# Mutating a minibinder against a Moraxella Mor-family protein

The target was a Moraxella protein of the Mor transcription activator family, possibly a single domain of it. Its site was largely helical. It included a hydrophobic patch around Leu35, Val38, Leu89 and Leu93 with Asp39 at the edge, a stretch of small residues at Ala97, Gly100 and Ala104, and a neighbouring surface formed by Glu118, Thr119, Val122 and Phe123.

Target sequence: MKVDIHTMTHTDTITDMLPEQIKELACLIGLTATLTLVDKFGGLSFEMPHSTNTKNGKWLVRELGADIANVLIDRHKGEKLYINNCDALRVYLRNQALVGAILACMETGTSQHRAIQETAPVFGITERRAYEILKEMTAGKAQLNLF

Starting binder, 94 residues: MERQFEIFLGSLLNAAKTAGNHAELLFHARLIFRSFLGPPDPKEEEEFIEFLKSEEASELLKKLAARYFKDSDDPKKERIIALAEKLIKELASQ

Here is the predicted structure of the unmutated complex.
């Protein structure tokens, strides 16, 4: 895949990975509030309240603020809204975090093998999978940098 | 805990270096944070959050960042460290 370095550095890339539901929410309430919803409510069927005075309404106000909570209620009150967990995005970001941890360890003098041994358990993956992720993500990055 | 915190900071520093906007960075940082907590254990989560607020954690961040950037006079170094400190404060307040 040929893209400029900026699309490979998280700018706008995360938006392209969002499910359509989540993109529509971002248009409605903005990206920050939408990603807060995914973070706090992802994977849940959320019963949208009729007002901010209910248990769920107060929860929305606490997490998003009253203005955004009221926008959601106005659009979706009474609906049972499934909030997409965005699993593909979470895997992509987990992989980036893993690579960042491995490279940071190596910058402090740790061998690649040892760095993988120390970091893979943190992310709940095998050493073999961590090595594959590192190879995949750094090979593409190095190849793009040559252009 | 110190080694695990170093690994956390490495991921966070890299995320701060590569982030395109604050919304993405905050979501990414939250994901990193939860990866390091593993299965929910309120006592361990509380202890880690208290460590994040400490001067010890601040000193470790600066030490690791100095090694991460090597002998660099990189003008982005101070910005990236400041952004990481801000993220840790935000994570600790949640």
């Amino acid at each position: 895949m040929k893209v400029d370095i900026h699309t490979m550095t998280h700018t706008d890339t995360i938006t392209d990975m969002l499910p359509e539901q989540i993109k529509e929410l971002a248009c409605l309430i903005g990206l920050t509030a939408t990603l807060t919803l995914v973070d706090k409510f992802g994977g849940l069927s959320f019963e949208m309240p009729h007002s901010t005075n209910t248990k769920n309404g107060k929860w929305l106000v606490r997490e998003l603020g009253a203005d955004i909570a009221n926008v959601l209620i106005d659009r979706h009150k009474g609906e049972k809204l499934y909030i997409n967990n965005c699993d593909a995005l979470r895997v992509y970001l987990r992989n980036q975090a893993l690579v960042g941890a491995i490279l940071a360890c190596m910058e402090t003098g740790t061998s690649q093998h040892r760095a993988i041994q120390e970091t893979a358990p943190v992310f709940g993956i095998t050493e073999r999978r961590a090595y594959e992720i590192l190879k995949e993500m750094t090979a593409g990055k190095a190849q793009l940098n040559l252009f | 805990m110190e080694r695990q915190f170093e690994i956390f900071l490495g991921s966070l520093l890299n995320a701060a270096k590569t982030a395109g906007n604050h919304a993405e960075l905050l979501f990414h940082a939250r994901l990193i944070f939860r990866s390091f907590l593993g299965p929910p254990d309120p006592k361990e989560e509380e202890e880690f959050i208290e460590f994040l607020k400490s001067e010890e954690a601040s000193e470790l961040l600066k030490k690791l960042a100095a090694r991460y950037f090597k002998d660099s006079d990189d003008p982005k170094k101070e910005r990236i460290i400041a952004l990481a400190e801000k993220l840790i404060k935000e994570l600790a307040s949640q």

The binder met this site mainly through helices 1 and 2, with a smaller contribution from helix 4. Each round mutated the best design so far and was compared with it. All structures and outcomes here were computed, and none was measured in an assay.

## Round 1: His28→Ala

Binder His28, in helix 2, lay against target Leu93 and hydrogen-bonded to its backbone.

The His28→Ala variant was predicted to bind the target worse. Alanine still touched that leucine but could not form the hydrogen bond. The pose shifted, and binder Arg3 lost its salt bridge to target Glu118 as helix 1 changed partners. The histidine probably helped hold the binder in register, and it stayed.

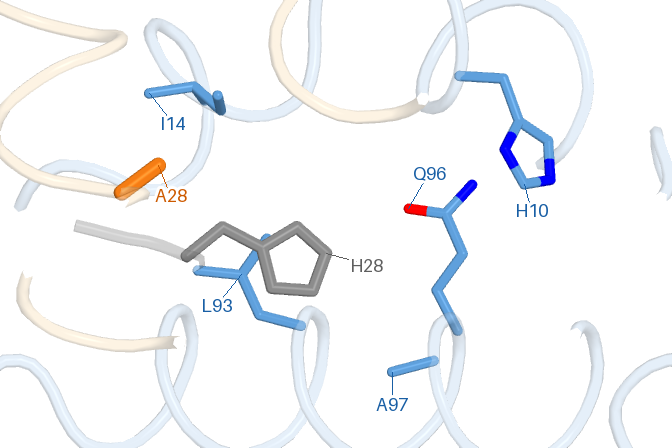
His28→Ala near target Leu93, Gln96 and Ala97, with the old side chain gray, the new one orange and target residues blue. Here and below, any dashes link polar atoms that lie close in one sampled model; a bond that most other predictions lack is treated as absent in the text.

## Round 2: Leu31→Val

Binder Leu31, also in helix 2, packed against target Arg90 and Arg94.

Weaker binding was computed for Leu31→Val, and it was dropped. Valine touched target Leu93 and Arg94 but no longer Arg90. Arginines offer a nonpolar stem beneath their charge, and leucine's extra length probably let it cover both stems.

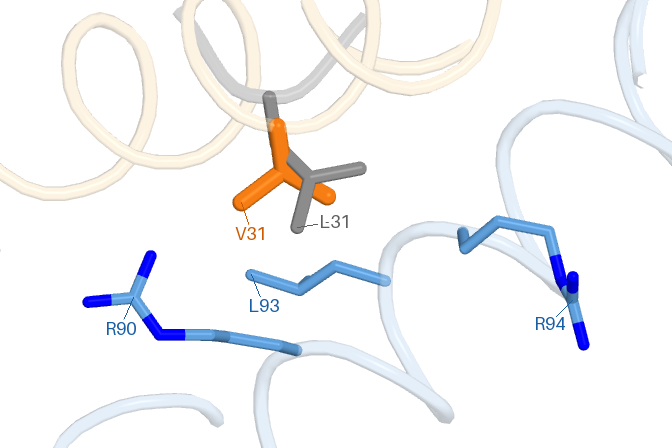
Leu31→Val beside target Arg90, Leu93 and Arg94.

## Round 3: Asn14→Gln + Phe36→Leu

Binder Asn14, in helix 1, rested on target Gly100. Binder Phe36, in helix 2, covered target Val122 and Phe123.

Relative to the best design so far, the pair was predicted to bind worse, and neither was kept. Glutamine still met target Gly100, while leucine reached only Val122. Losing the contact between aromatic rings was a plausible cause, although the two mutations were not tried separately.

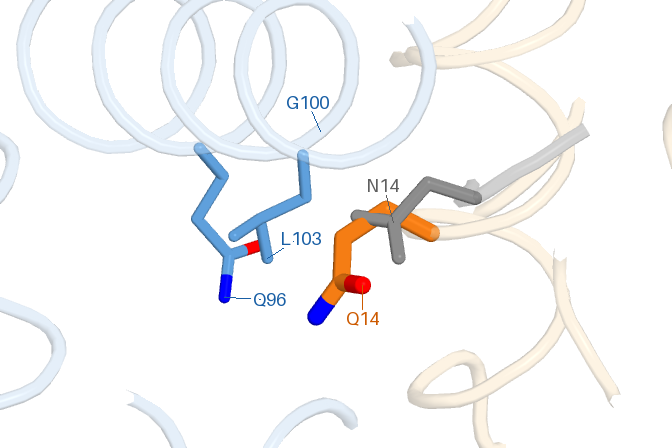
Asn14→Gln beside target Gln96, Gly100 and Leu103.

## Round 4: Tyr68→Trp

Binder Tyr68, in helix 4, packed on target Ala104.

If tested, Tyr68→Trp would be expected to come out behind the best design so far, so it was set aside. Tryptophan retained that contact and added target Gly100. The contacts did not explain the loss, though the larger, rigid ring may have fitted awkwardly.

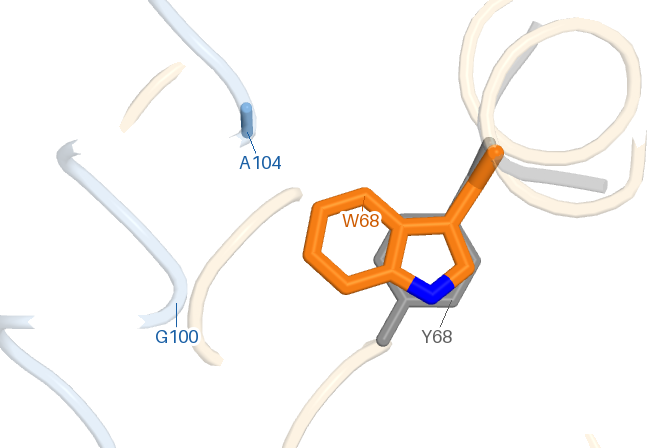
Tyr68→Trp near target Gly100 and Ala104, with the old binder laid onto the new pose.

## Round 5: Glu6→Leu

Binder Glu6, in helix 1, had no consistent partner on the target.

In the prediction, the Glu6→Leu variant engaged the target more strongly than the best design so far. Leucine settled against target Ala104 and Thr108. Elsewhere, binder Lys17 reached target Leu146 and binder Leu64 reached target Ala104. Replacing an idle charge with a hydrophobic side chain probably buried more of these small residues' methyl groups. The mutation was carried forward.

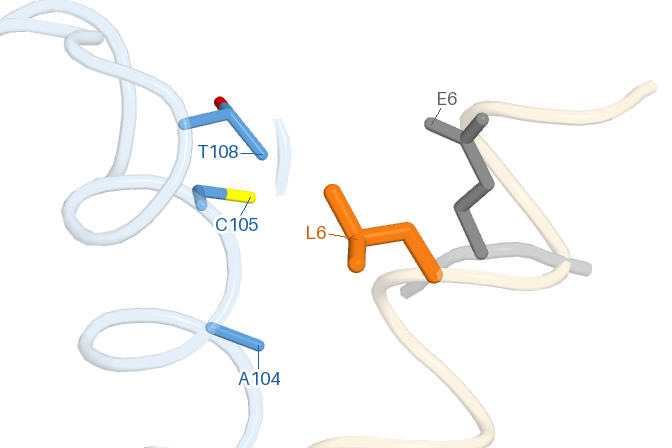
Glu6→Leu beside target Ala104, Cys105 and Thr108.

## Round 6: Leu31→Gly

Binder Leu31 still lay across target Arg90 and Arg94.

With Leu31→Gly in place, modelled binding was weaker, so leucine stayed. Glycine made no lasting contact with the target. As with valine, shortening the side chain apparently gave up useful packing, and glycine may also have loosened the helix.

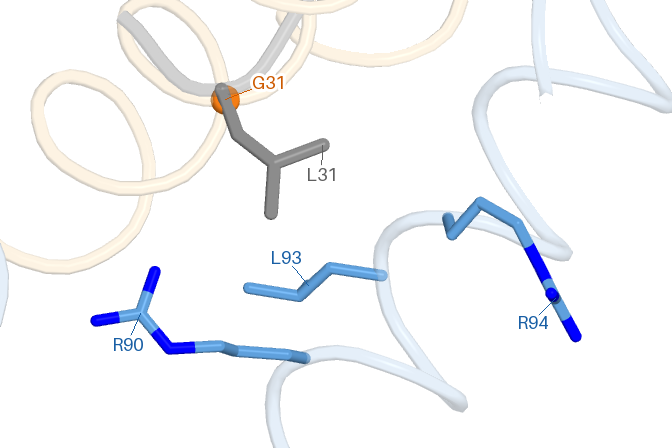
Leu31→Gly beside target Arg90, Leu93 and Arg94.

## Round 7: Ile7→Met + Tyr68→Met

Binder Ile7, in helix 1, sat among target Ala101, Cys105, Glu118 and Thr119. Binder Tyr68 by now touched target Phe147 and hydrogen-bonded to the backbone of target Gly100.

The double methionine variant was predicted to bind better, and both mutations were kept. Binder Met7 held the old contacts and extended to target Val122. Binder Met68 gave up the tyrosine's contacts and packed on target Ala104. Flexible, unbranched side chains may have followed these surfaces more closely, but the credit could not be divided.

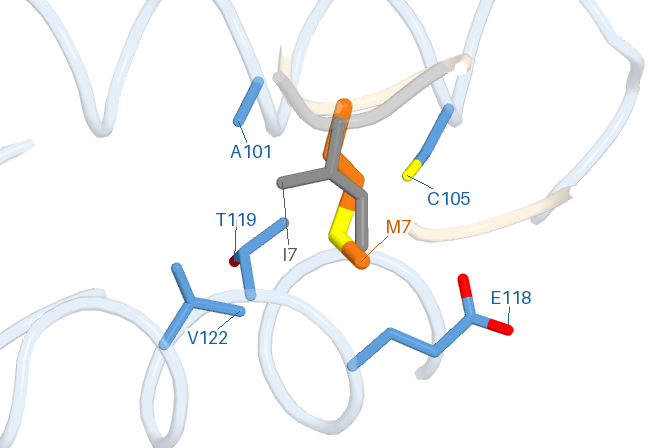
Ile7→Met among target Ala101, Cys105, Glu118, Thr119 and Val122.

## Round 8: Arg30→Gln + Arg67→Gln

Binder Arg30, in helix 2, only grazed target Thr36 and Asp39. Binder Arg67, in helix 4, packed on target Glu107 and hydrogen-bonded to its backbone.

Computed binding was weaker for this pair, which was discarded. Binder Gln30 brushed target Asp39, and binder Gln67 touched target Glu107 without the hydrogen bond. That lost bond, or the removal of positive charge near acidic residues, could have been responsible.

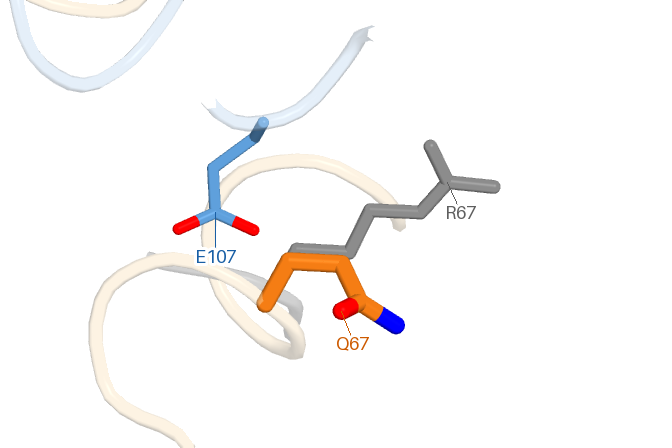
Arg67→Gln beside target Glu107.

## Round 9: Ala23→Lys + Arg67→Ala

Binder Ala23, in helix 2, nestled against target Leu31 and Thr32. Binder Arg67 still held the backbone of target Glu107.

Compared with the best design so far, the predicted binding was worse, and both were dropped. Lysine touched target Thr32 but not Leu31, while alanine met target Glu107 without a hydrogen bond. A long, charged side chain may have suited the spot at binder position 23 poorly, or the missing arginine may have accounted for the loss.

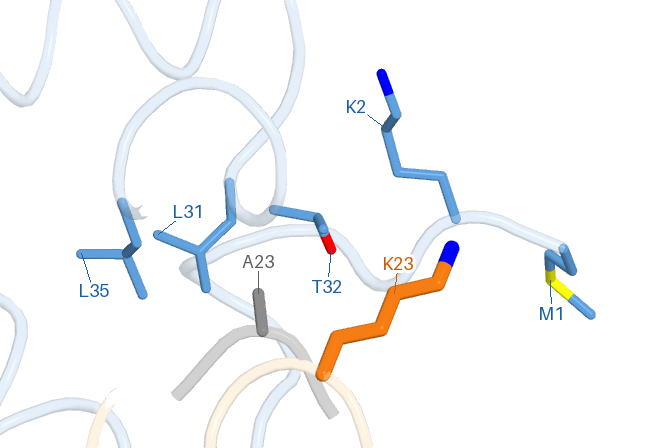
Ala23→Lys near target Leu31, Thr32 and Leu35.

## Round 10: Asn14→Thr + Ser35→Met

Binder Asn14 rested on target Gly100 and now hydrogen-bonded to both the side chain and backbone of target Gln96. Binder Ser35, in helix 2, touched target Phe123.

In a test, this pair would be expected to finish about level with the best design so far. Threonine kept the packing but lost the hydrogen bonds, and methionine added target Arg94 to Phe123. A gain may have offset a loss, or neither may have mattered much. The pair was not adopted.

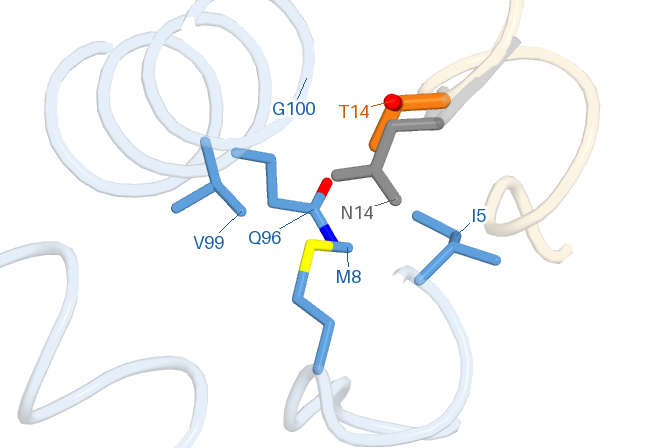
Asn14→Thr near target Gln96, Val99 and Gly100.

## Round 11: Glu24→Arg + Met68→Ile

Binder Glu24, in helix 2, lay against target Ile14, and binder Met68 against target Ala104.

This variant was modelled as engaging the target far less strongly, and it was rejected. Arginine kept the isoleucine contact and even formed a salt bridge with target Asp12. Binder Ile68 met target Glu107 instead of Ala104, and binder Arg67 lost its packing on target Glu107. The branched isoleucine may have unsettled helix 4, though the charge reversal could also have contributed.

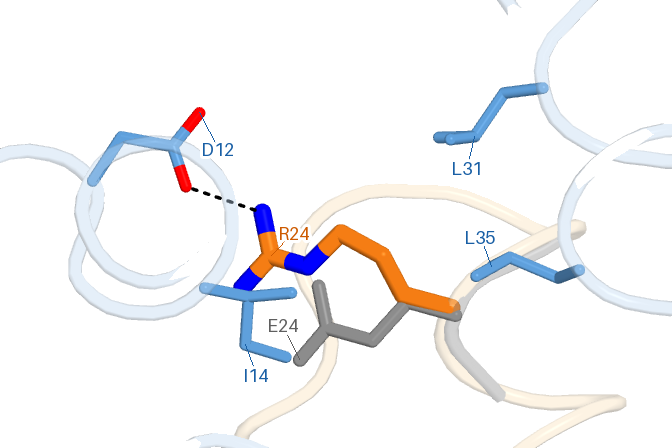
Glu24→Arg near target Asp12, Ile14, Leu31 and Leu35.

## Round 12: Thr18→Val + Glu24→Lys

Binder Thr18, in helix 1, made only glancing contact with target Gln96. Binder Glu24 still packed on target Ile14.

With these two in place, predicted binding was weaker, and neither was retained. Valine packed on target Gln96. Lysine touched target Ile14 and Leu31, hydrogen-bonded to target Thr15 and formed a salt bridge with target Asp12. These richer contacts did not explain the outcome, but a positive charge at binder position 24 had again accompanied a loss.

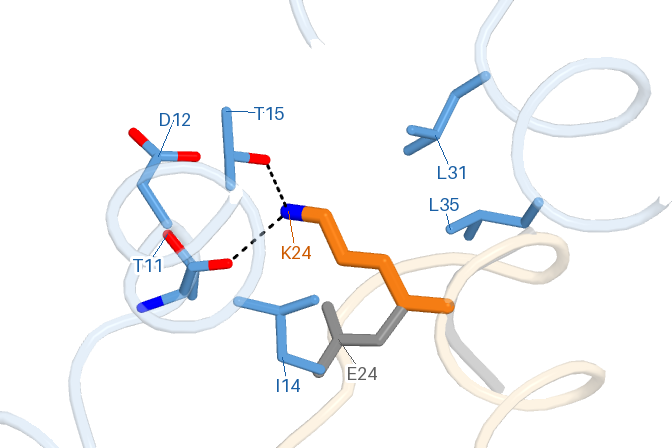
Glu24→Lys near target Asp12, Ile14, Thr15 and Leu31.

## Round 13: Thr18→Leu + Leu64→Tyr

Binder Thr18 again just brushed target Gln96, while binder Leu64, in helix 4, packed on target Ala104.

The variant was predicted to bind the target better, and both mutations were carried forward. Binder Leu18 spanned target His10 and Gln96, whereas binder Tyr64 only skimmed target Thr108. Binder Glu24 gained a hydrogen bond to target Thr11, and binder Arg67 moved its packing from target Glu107 to Thr108. Reaching the histidine, which valine had not done, was a plausible benefit, though the leucine was not tried alone.

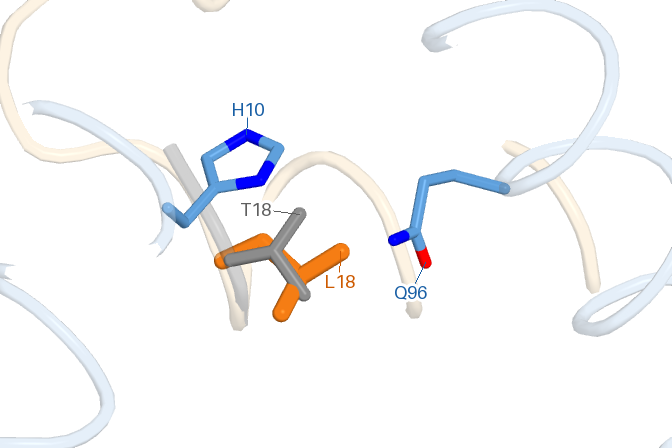
Thr18→Leu beside target His10 and Gln96.

## Round 14: Lys17→Arg + Arg34→Lys

Binder Lys17, in helix 1, hydrogen-bonded to the backbone of target Leu146. Binder Arg34, in helix 2, formed a salt bridge with target Asp39 but lay near the like charge of target Lys40.

Essentially unaltered binding was computed for the pair, which was not kept. Binder Arg17 packed on target Leu146 in place of the hydrogen bond. Binder Lys34 preserved the salt bridge and also bonded to the aspartate's backbone, while binder Ser72 lost its backbone bond to target Phe147. Conserving both charges probably kept the net effect small.

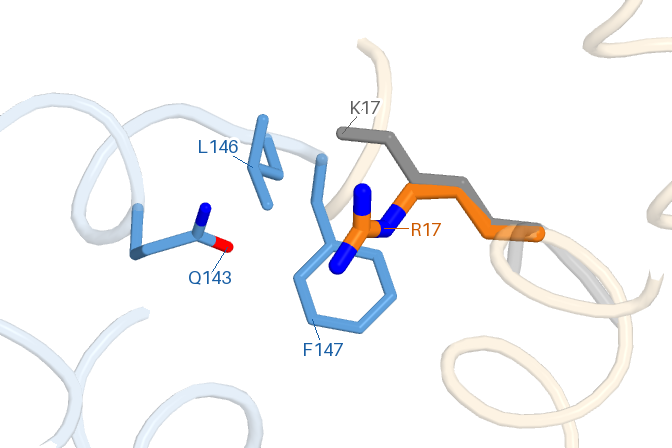
Lys17→Arg near target Gln143, Leu146 and Phe147.

## Round 15: Leu18→Met

Binder Leu18 lay against target His10 and Gln96.

Relative to the best design so far, Leu18→Met was predicted to bind about the same, and leucine stayed. Methionine met the same partners, suggesting that this position needed nonpolar reach more than one exact shape.

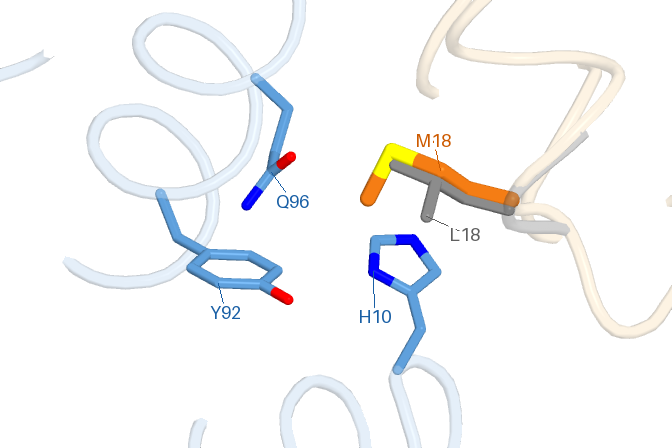
Leu18→Met near target His10, Tyr92 and Gln96.

## Round 16: His28→Ser + Arg67→Lys

Binder His28 retained its packing and backbone hydrogen bond at target Leu93. Binder Arg67 rested on target Thr108.

If assayed, this pair would be expected to fall far behind the best design so far, and it was discarded. Serine scarcely reached target Leu93, and lysine formed a salt bridge with target Glu107 instead of packing on Thr108. Binder Glu24 also lost its hold on target Thr11. Given the earlier alanine result, losing the histidine was a likely cause, though the lysine may have added to it.

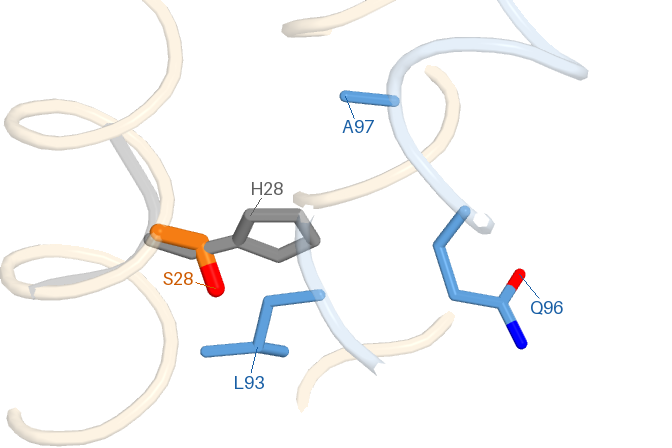
His28→Ser near target Leu93, Gln96 and Ala97.

## Round 17: Glu24→Lys + Arg30→Tyr

Binder Glu24 hydrogen-bonded to target Thr11 and packed on target Thr11 and Ile14. Binder Arg30 lightly touched target Thr36 and Asp39.

The variant was predicted to engage the target far less strongly, and it was rejected. It could not be placed reliably on the target, so no new contacts could be read. The loss fitted the earlier charge reversals at binder position 24, but the bulky tyrosine could not be excluded as a cause.

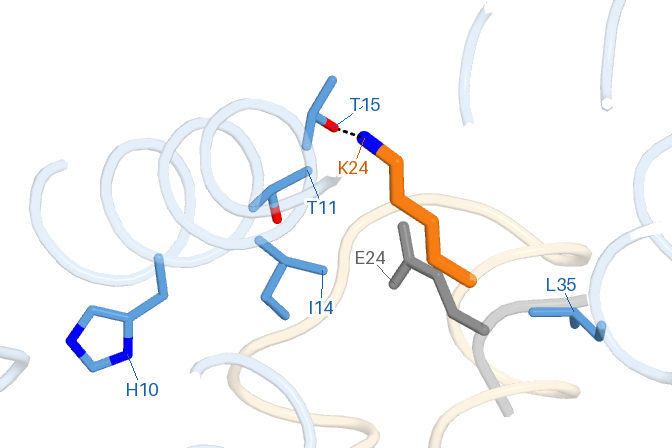
Glu24→Lys near target His10, Thr11, Ile14 and Thr15.

## The final design

The best design overall came from round 13 and carried Glu6→Leu + Ile7→Met + Thr18→Leu + Leu64→Tyr + Tyr68→Met. It was predicted to bind far better than the starting binder, with a confidently modelled interface.

Final binder: MERQFLMFLGSLLNAAKLAGNHAELLFHARLIFRSFLGPPDPKEEEEFIEFLKSEEASELLKKYAARMFKDSDDPKKERIIALAEKLIKELASQ

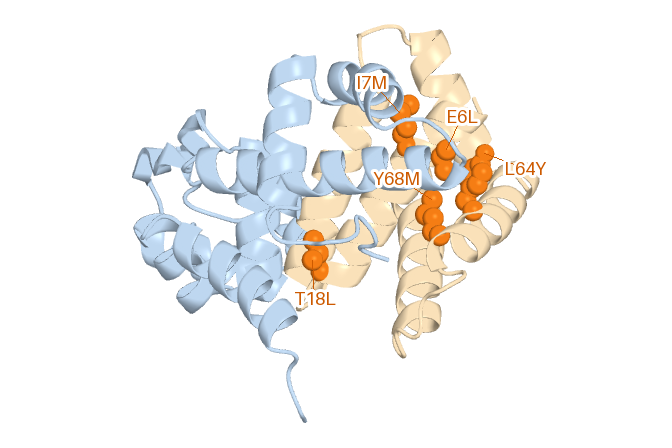
The final complex, with the target pale blue, the binder pale orange and the side chains that differ from the start as orange spheres.

## What this target wants from a binder

In helix 2, the predictions favored keeping binder His28 bonded to the backbone of target Leu93, and binder Leu31 across target Arg90 and Arg94. Each lost predicted affinity when shortened alone. Binder Phe36 covered target Val122 and Phe123. Binder Phe27 lay in the hydrophobic patch and binder Ala23 against target Leu31 and Thr32, though the former was never varied. Either arginine or lysine at binder position 34 could pair with target Asp39.

In helix 1, the predictions favored hydrophobic side chains with reach: leucine at position 6 against target Ala104 and Thr108, methionine at 7 extending to target Val122, and leucine or methionine at 18 against target His10 and Gln96. In helix 4, they favored methionine at 68 over target Ala104, with arginine at 67. Of the gains, only Glu6→Leu was isolated.

The predictions disfavored small residues at binder positions 28 and 31, and tryptophan at 68. On the less certain evidence of paired mutations, they also disfavored a positive charge in place of binder Glu24, isoleucine at 68, and replacing binder Arg30 or Arg67. New salt bridges appeared in several variants predicted to bind worse, so the models favored extending nonpolar packing while preserving the anchors in helix 2.